The starting design was a helical minibinder of 93 residues, modelled with one loop and one helix lying against a DUF192 domain-containing protein from Nitrosomonadaceae. All structures and outcomes here were computed predictions, and real binding may differ.

Target sequence: MLRSLSIAIFVLLLPAQACADTPAPPPVITLRILDHTLTAEIAHTPAAREKGLMHRSALEQNRGMLFIFPTVDIYGMWMLNTAIPLSVAFLDEQGIILNIANMAPFSTVPHYSAKPAKYALEMNLGWFTEKGITVGHQAHGLDQAPVAE

Starting binder: ELSEEEKKAIRDFLKMMGGLAKILANPQAFGAKPAVKKYKKAHPEENLSDEEATKKIKEILHLMGEQYDKLKEEHPDASFEELRKLFEELINQ

Computed backbone of the complex, before any changes:
């Protein structure tokens, strides 16, 4: 099996394949709530929203996932197949936090947005409380978010 | 303990949604509108508003989740298929 080595291998004349063995990183967005910055992986496609943070064993500090929904609706969220303890903030179209829920790993009891939401932001359990973030605060940076599919 | 009315509501909802396995395959986040549309189509005589249908669906899914989680606690070694069978037996008693 030929390996690209960092030592002395110049990938010959094969374009694109030579040094691109690593998977593409997931898309991310930087958001700010109050004076706190976070980096969220983007779930804007049906496949990405379906997977969410399922089967992950850990989430780095100040990293999360931003669900971008194709329609404004009441959304439910559950923790089936999700091992990481999470908090979720449901956001309206302007990024205003509608409600925050703490979600136990592996529970199949859904947590719902209090009002129709456009986004859901998942962070490690307790992240919003630790930062003094609550209902009515705004997530800034959503103007850079892709359109949901 | 689920009442007979609650068991019937869950059975009817499962039939409408295509079974427990299909519901448990749902994504981590799900919108209410698709289920509301199905619910209203399945219950035309009730003349439900979208808000009323949403409330009923939320109540049913909450009950289902509580019972399923309870079964997982009572049967910590049960497989997914065993838990699904136990749940179906519970609501069909």
């Amino acid at each position: 099996m030929l390996r690209s080595l960092s030592i002395a291998i110049f990938v010959l004349l094969l374009p694109a394949q030579a040094c691109a063995d690593t998977p593409a990183p997931p898309p991310v967005i930087t958001l700010r709530i109050l004076d706190h910055t976070l980096t969220a992986e983007i779930a804007h496609t049906p496949a990405a929203r379906e997977k969410g943070l399922m089967h992950r064993s850990a989430l780095e500090q100040n990293r999360g996932m931003l669900f971008i929904f194709p329609t404004v609706d009441i959304y439910g969220m559950w923790m089936l197949n999700t091992a990481i303890p999470l908090s979720v903030a449901f956001l309206d179209e302007q990024g205003i936090i509608l409600n925050i829920a703490n979600m136990a790993p592996f529970s199949t009891v859904p947590h719902y947005s209090a009002k129709p939401a456009k986004y859901a932001l998942e962070m490690n359990l307790g992240w919003f409380t630790e930062k003094g973030i609550t209902v009515g605060h705004q997530a800034h940076g959503l103007d850079q978010a892709p359109v949901a599919e | 303990e689920l009442s007979e009315e609650e068991k019937k509501a869950i059975r009817d909802f499962l039939k409408m949604m295509g079974g427990l396995a299909k519901i448990l395959a749902n994504p981590q986040a799900f919108g209410a509108k698709p289920a509301v549309k199905k619910y209203k189509k399945a219950h035309p005589e009730e003349n439900l508003s979208d808000e009323e249908a949403t409330k009923k669906i939320k109540e049913i899914l909450h009950l289902m989740g509580e019972q399923y989680d309870k079964l997982k606690e009572e049967h910590p070694d049960a497989s997914f298929e065993e838990l699904r069978k136990l749940f179906e037996e519970l609501i069909n008693q």

The binder's loop, residues 27 to 30, and the start of helix 3 ran alongside target Val72 to Trp78, held by backbone hydrogen bonds. Helix 2 rested on target Trp78 and Leu80, while helix 4 covered the target loop from Phe106 to Tyr112. Each variant was built on the best design so far, the incumbent, and compared with it.

## Variant 1: L24M and K33R

Binder Leu24, in helix 2, lay against target Trp78 and Leu80, and Lys33, in helix 3, hydrogen-bonded to target Val72 and Asp73. Together, L24M and K33R were predicted to render the binder less potent, and both were dropped.

Met24 and Arg33 kept the same partners, so the contacts did not explain the loss.

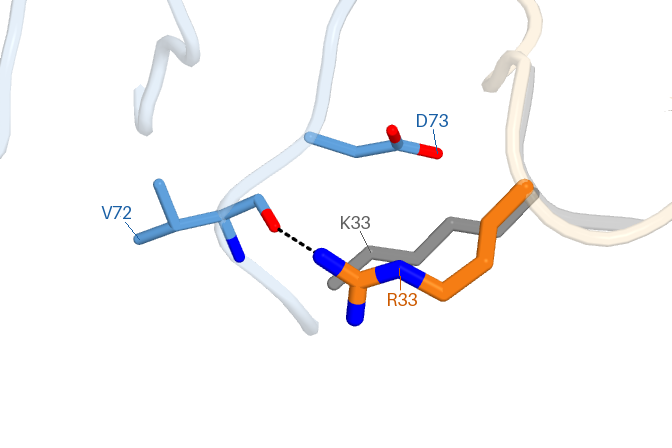
K33R beside target Val72 and Asp73, with the old side chain gray, the new one orange and target residues blue. Each close-up shows one of several predicted models, with close polar atoms joined by dashes; the text goes by what most predictions agree on, which may be fewer bonds.

## Variant 2: I23V

Binder Ile23, in helix 2, only grazed target Trp78. I23V was worth a look because it greatly impaired predicted binding while removing a single carbon. The starting design stayed.

Val23 still grazed Trp78, but binder Asn26 lost its packing there, and Pro27 lost its backbone hydrogen bond to Trp78 and its contact with target Glu50. The larger isoleucine may have helped position the loop.

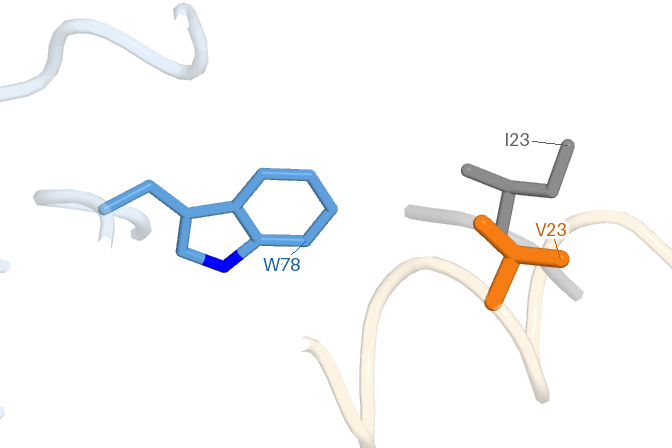
I23V beside target Trp78.

## Variant 3: A32Y

Binder Ala32, in helix 3, hydrogen-bonded through its backbone to target Asp73 and Ile74 and sat against Ile74. With A32Y, binding was expected to decrease relative to the incumbent, and the swap was discarded.

Tyr32 kept those contacts and added target Tyr75, while binder Asn26 and Phe30 lost their packing against target Trp78. The rigid ring may have fitted this spot poorly despite the added contact.

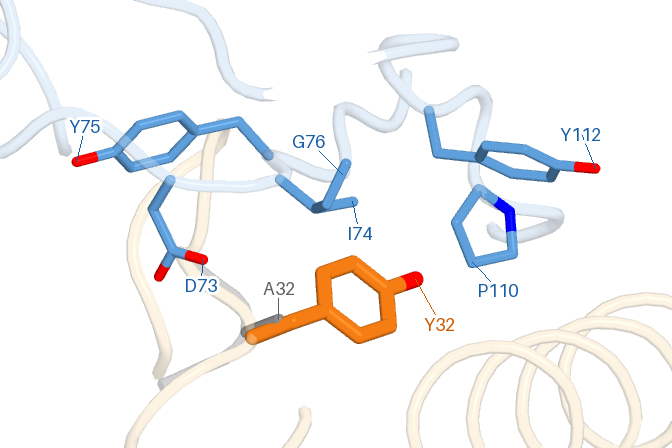
A32Y among target Asp73, Ile74, Tyr75 and Tyr112.

## Variant 4: A32M

A32M gave the same alanine, beside target Asp73 and Ile74, a long, flexible side chain. The result was a predicted affinity gain, and this variant became the incumbent.

Met32 kept the alanine's contacts and reached target Tyr112. The Trp78 contacts lost with tyrosine were lost here too, so they could not account for the difference. More likely, methionine could bend to lie against both Ile74 and the Tyr112 ring, as tyrosine had not.

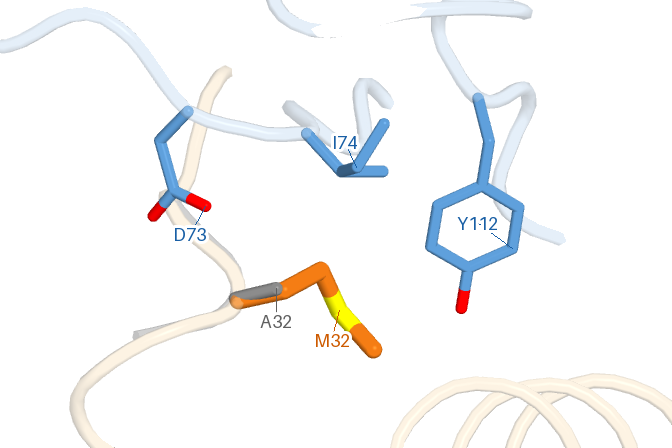
A32M with target Asp73, Ile74 and Tyr112.

## Variant 5: F80E

Binder Phe80, in helix 5, had no lasting contact with the target. F80E was modelled as a probable improvement and was carried forward with Met32.

Glu80 just brushed target Asn81. A carboxylate can accept a hydrogen bond from an asparagine amide and tolerates water better than a phenyl ring, which may have suited this edge of the interface, though so light a contact was thin evidence.

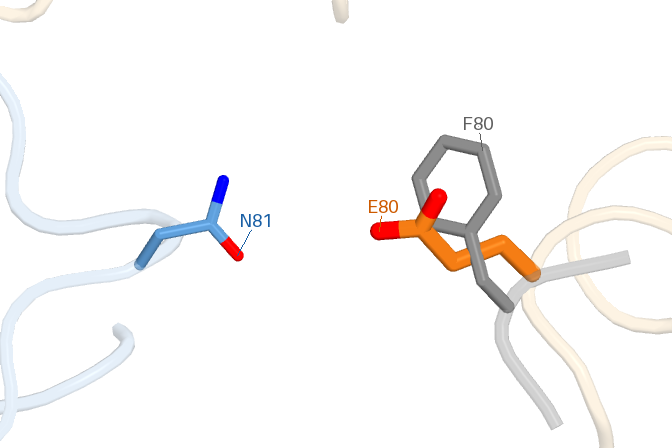
F80E near target Asn81.

## Variant 6: P27S and K72Q

Binder Pro27, in the loop, leaned on target Glu50 and made a backbone hydrogen bond to Trp78. Binder Lys72, in helix 4, bonded to the backbone of target Phe106. Carrying P27S and K72Q, the design was predicted to be a stronger binder than the incumbent, and replaced it.

Ser27 kept the Trp78 bond and traded the Glu50 contact for a hydrogen bond to the backbone of target Arg49. Binder Gln28 settled against target Phe67, and Gln72 retained the Phe106 bond. Serine's flexibility and hydrogen-bond donors may have helped, but neither swap was tested alone.

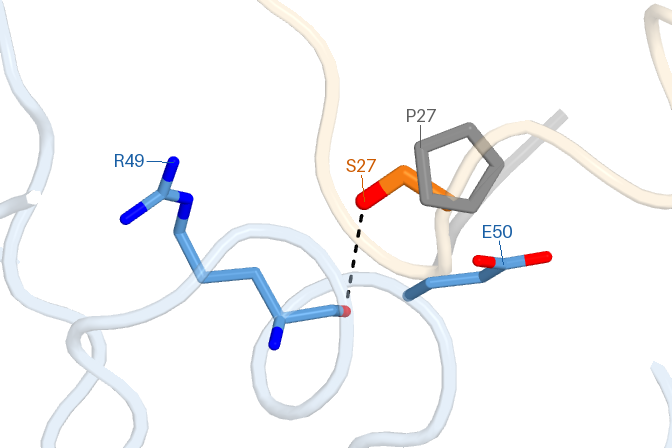
P27S beside target Arg49 and Glu50.

## Variant 7: N26S and Q28H

Binder Asn26, ending helix 2, lightly touched target Glu50. Binder Gln28, in the loop, hydrogen-bonded to target Glu50, Leu53, Trp78 and Glu122 and lay against Gly52 and Phe67. N26S with Q28H rendered the binder about equally potent in the prediction, so the incumbent stayed.

His28 lost the Leu53 bond but kept the other partners, and Ser26 made only glancing contacts. Histidine apparently could fill much of glutamine's polar role.

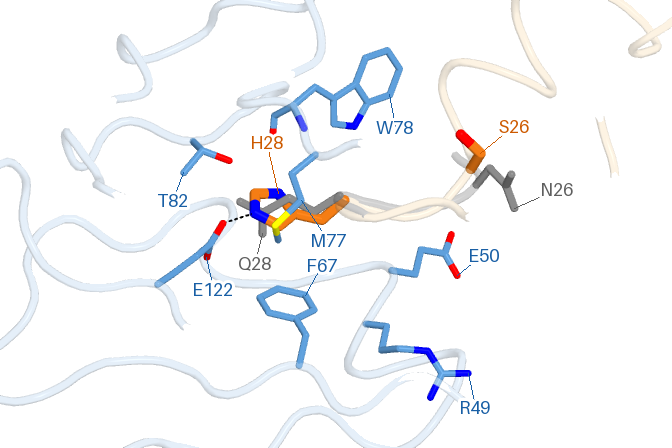
Q28H and N26S with target Glu50, Phe67, Trp78 and Glu122.

## Variant 8: N26S

This variant changed only binder Asn26, at the fringe of target Glu50. Taken alone, N26S hardly moved predicted binding, and it was not kept.

Ser26 skimmed target Glu50 and Trp78. Neither small polar side chain seemed to contribute much, which suggested that Q28H had also been roughly neutral in the previous pair.

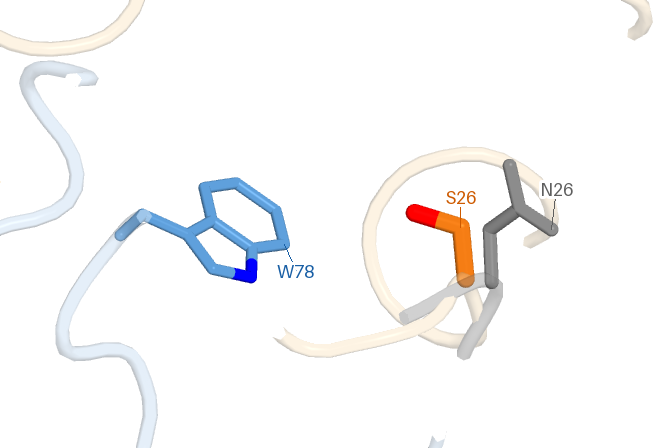
N26S near target Trp78.

## Variant 9: K33Y and G65L

Binder Lys33 bonded to target Val72 and Asp73 and lay along Asp73. Binder Gly65, in helix 4, made a backbone hydrogen bond to target Thr108. Once K33Y and G65L were introduced, binding was expected to fall far below the incumbent's, and both were rejected.

Tyr33 kept only the backbone bond to Asp73. Leu65 added packing against target Trp78, Thr108 and Pro110, while binder Leu61 lost touch with Pro110. Removing a positive charge beside an aspartate could have hurt, as could forcing bulk into a glycine's space.

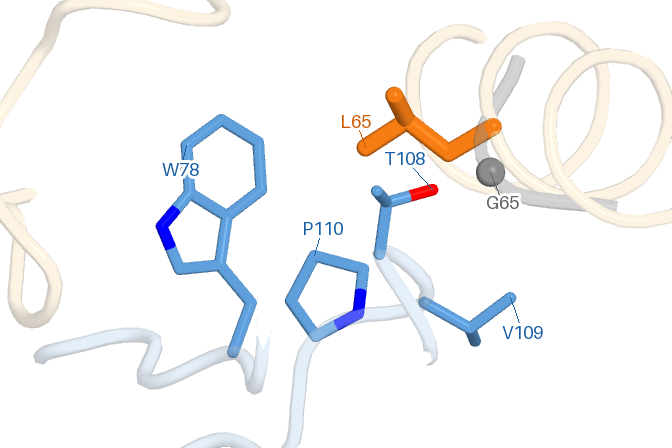
G65L among target Trp78, Thr108, Val109 and Pro110.

## Variant 10: Q28H and A29G

Binder Gln28 still bonded to target Glu50, Leu53, Trp78 and Glu122, and its loop neighbour Ala29 rested on target Phe67 and Phe69. Q28H with A29G brought a predicted gain in affinity and made a new incumbent.

The loop's contacts were rearranged. His28 bonded to the backbones of target Arg49 and Glu50 and nestled among Arg49, Gly52, Met54, Phe67 and Met77. Gly29 paired backbone to backbone with target Gly76, as Ser27 did with Trp78. Binder Phe30 exchanged target Pro110 and Tyr112 for Trp78, and Ala25 met target Glu50. Since histidine had seemed neutral beside alanine, glycine may have let the loop seat it differently, although A29G was never tried alone.

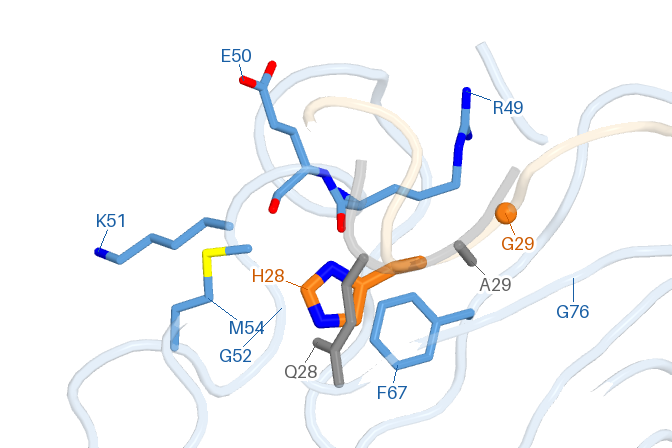
Q28H and A29G with target Arg49, Glu50, Gly52, Met54, Phe67 and Gly76.

## Variant 11: S27P and H28L

Binder Ser27 paired with the backbone of target Trp78, and His28 occupied the site around target Arg49, Met54 and Phe67. S27P with H28L was modelled as a severe impairment, and the incumbent stood.

Pro27 touched Trp78 without the bond, Leu28 merely grazed target Tyr75 and Gly76, and binder Gly29 and Phe30 lost their backbone bonds to Gly76. Proline lacks a backbone NH and leucine's side chain cannot hydrogen-bond, so either could have unseated the loop.

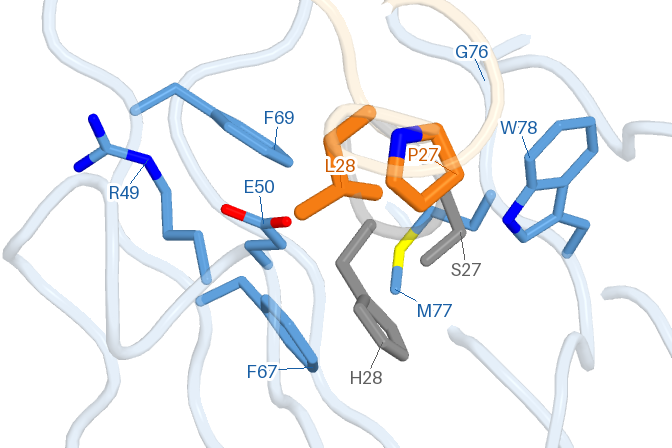
H28L and S27P with target Arg49, Glu50, Phe67, Gly76 and Trp78.

## Variant 12: Y68W and D69V

In binder helix 4, Tyr68 lay against target Thr108, and Asp69 hydrogen-bonded to target Ser107 and Thr108. Carrying Y68W and D69V, the design was predicted to be a far weaker binder than the incumbent, and was set aside.

Val69 touched Thr108 but made no hydrogen bonds, while Trp68 and binder Gln72 engaged target Leu80 and Asn81. The loop also lost some packing. Helix 4 had probably shifted, through loss of its polar anchor, the bulk of tryptophan, or both.

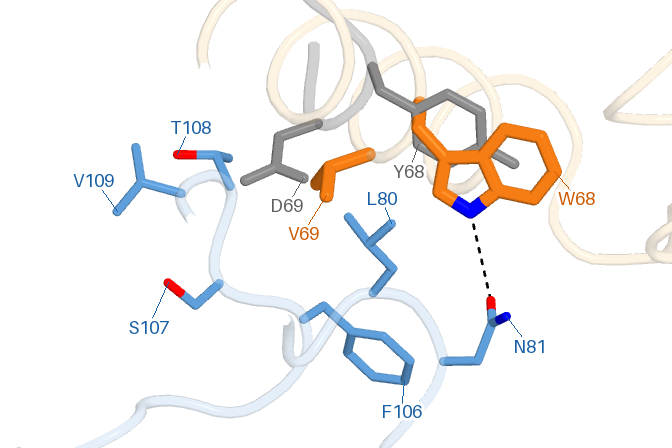
D69V and Y68W with target Leu80, Asn81, Ser107 and Thr108.

## Variant 13: S27Y and F30L

Binder Ser27 and Phe30 both lay against target Trp78, and paired with the backbones of Trp78 and Gly76 respectively. S27Y and F30L were predicted to render the binder less potent, and neither was retained.

Tyr27 spread over target Gly76, Met77, Trp78 and Pro110, but Leu30 only brushed target Ile74 and Tyr75, and both backbone pairings disappeared. The new packing apparently did not repay those losses.

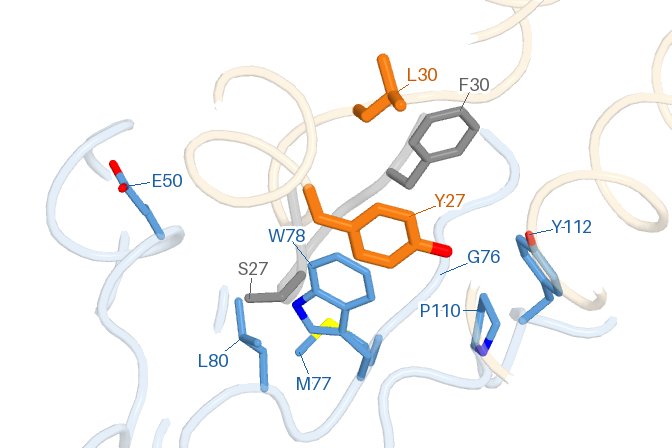
S27Y and F30L with target Gly76, Met77, Trp78 and Pro110.

## Variant 14: N26G and S27P

Binder Asn26 now skimmed target Gly76 and Trp78, next to the backbone bond between Ser27 and Trp78. N26G with S27P impaired predicted binding, leaving the incumbent in place.

Both new residues made only faint contacts, and binder Gly29 lost its bond to target Gly76, although His28 gained backbone bonds to target Arg49 and Trp78. Proline again seemed ill suited to this loop arrangement, but glycine could also have loosened the end of helix 2.

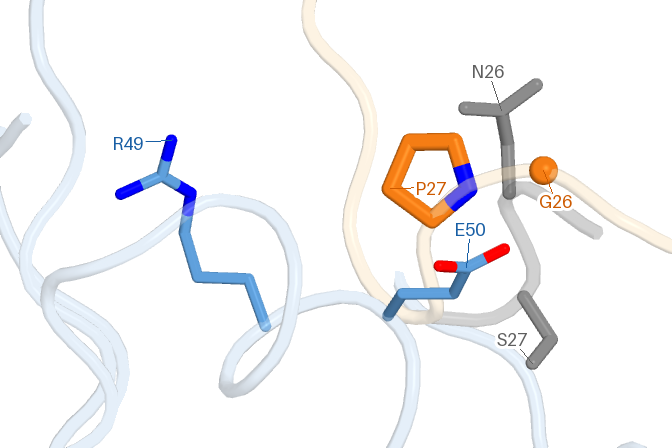
S27P and N26G near target Arg49 and Glu50, with the old binder laid onto the new pose.

## Variant 15: F30I

Binder Phe30 covered target Gly76 and Trp78 and paired with the Gly76 backbone. With F30I alone, binding was expected to decrease relative to the incumbent, so phenylalanine stayed.

Ile30 scarcely reached target Ile74, Tyr75 and Gly76, and the backbone bond was gone. As leucine had behaved similarly, a flat ring probably lay over the target's glycine better than a branched aliphatic side chain could.

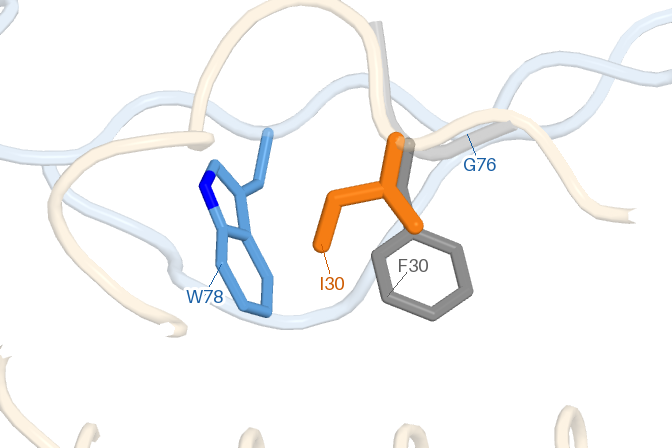
F30I beside target Gly76 and Trp78.

## What the target wanted

The best design overall was variant 10, which carried P27S, Q28H, A29G, M32 from the A32M swap, K72Q and F80E. It was predicted to bind far better than the starting design, with a confidently modelled interface.

Final binder: ELSEEEKKAIRDFLKMMGGLAKILANSHGFGMKPAVKKYKKAHPEENLSDEEATKKIKEILHLMGEQYDKLQEEHPDASEEELRKLFEELINQ

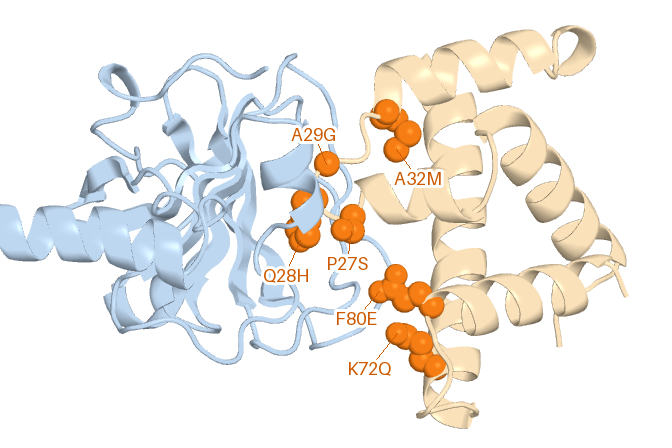
The final complex, with the target pale blue, the binder pale orange and the side chains that differ from the start as orange spheres.

The predictions favored a binder loop that paired its backbone with target Gly76 and Trp78. The best combination placed serine at 27, histidine at 28 for both hydrogen bonding and packing, glycine at 29 and an aromatic ring at 30. On either side, they favored isoleucine at 23 by target Trp78 and a flexible hydrophobic methionine at 32 by target Ile74 and Tyr112.

Polar binder residues completed the preferred interface: Lys33 at target Asp73, Asp69 at Ser107 and Thr108, Gln72 at Phe106, and Glu80, which hydrogen-bonded to Asn81 in the final model. Of these, only position 80 was tested alone. Binder position 26 tolerated either asparagine or serine.

The predictions disfavored valine at 23, isoleucine at 30 and tyrosine at 32. Paired swaps also cast doubt on proline or tyrosine at 27, leucine at 28 or 30, replacing Leu24 or Lys33, added bulk at 65 or 68, and valine at 69. Extra packing was generally a poor trade when it cost the hydrogen bonds that aligned the loop and helix 4 with the target.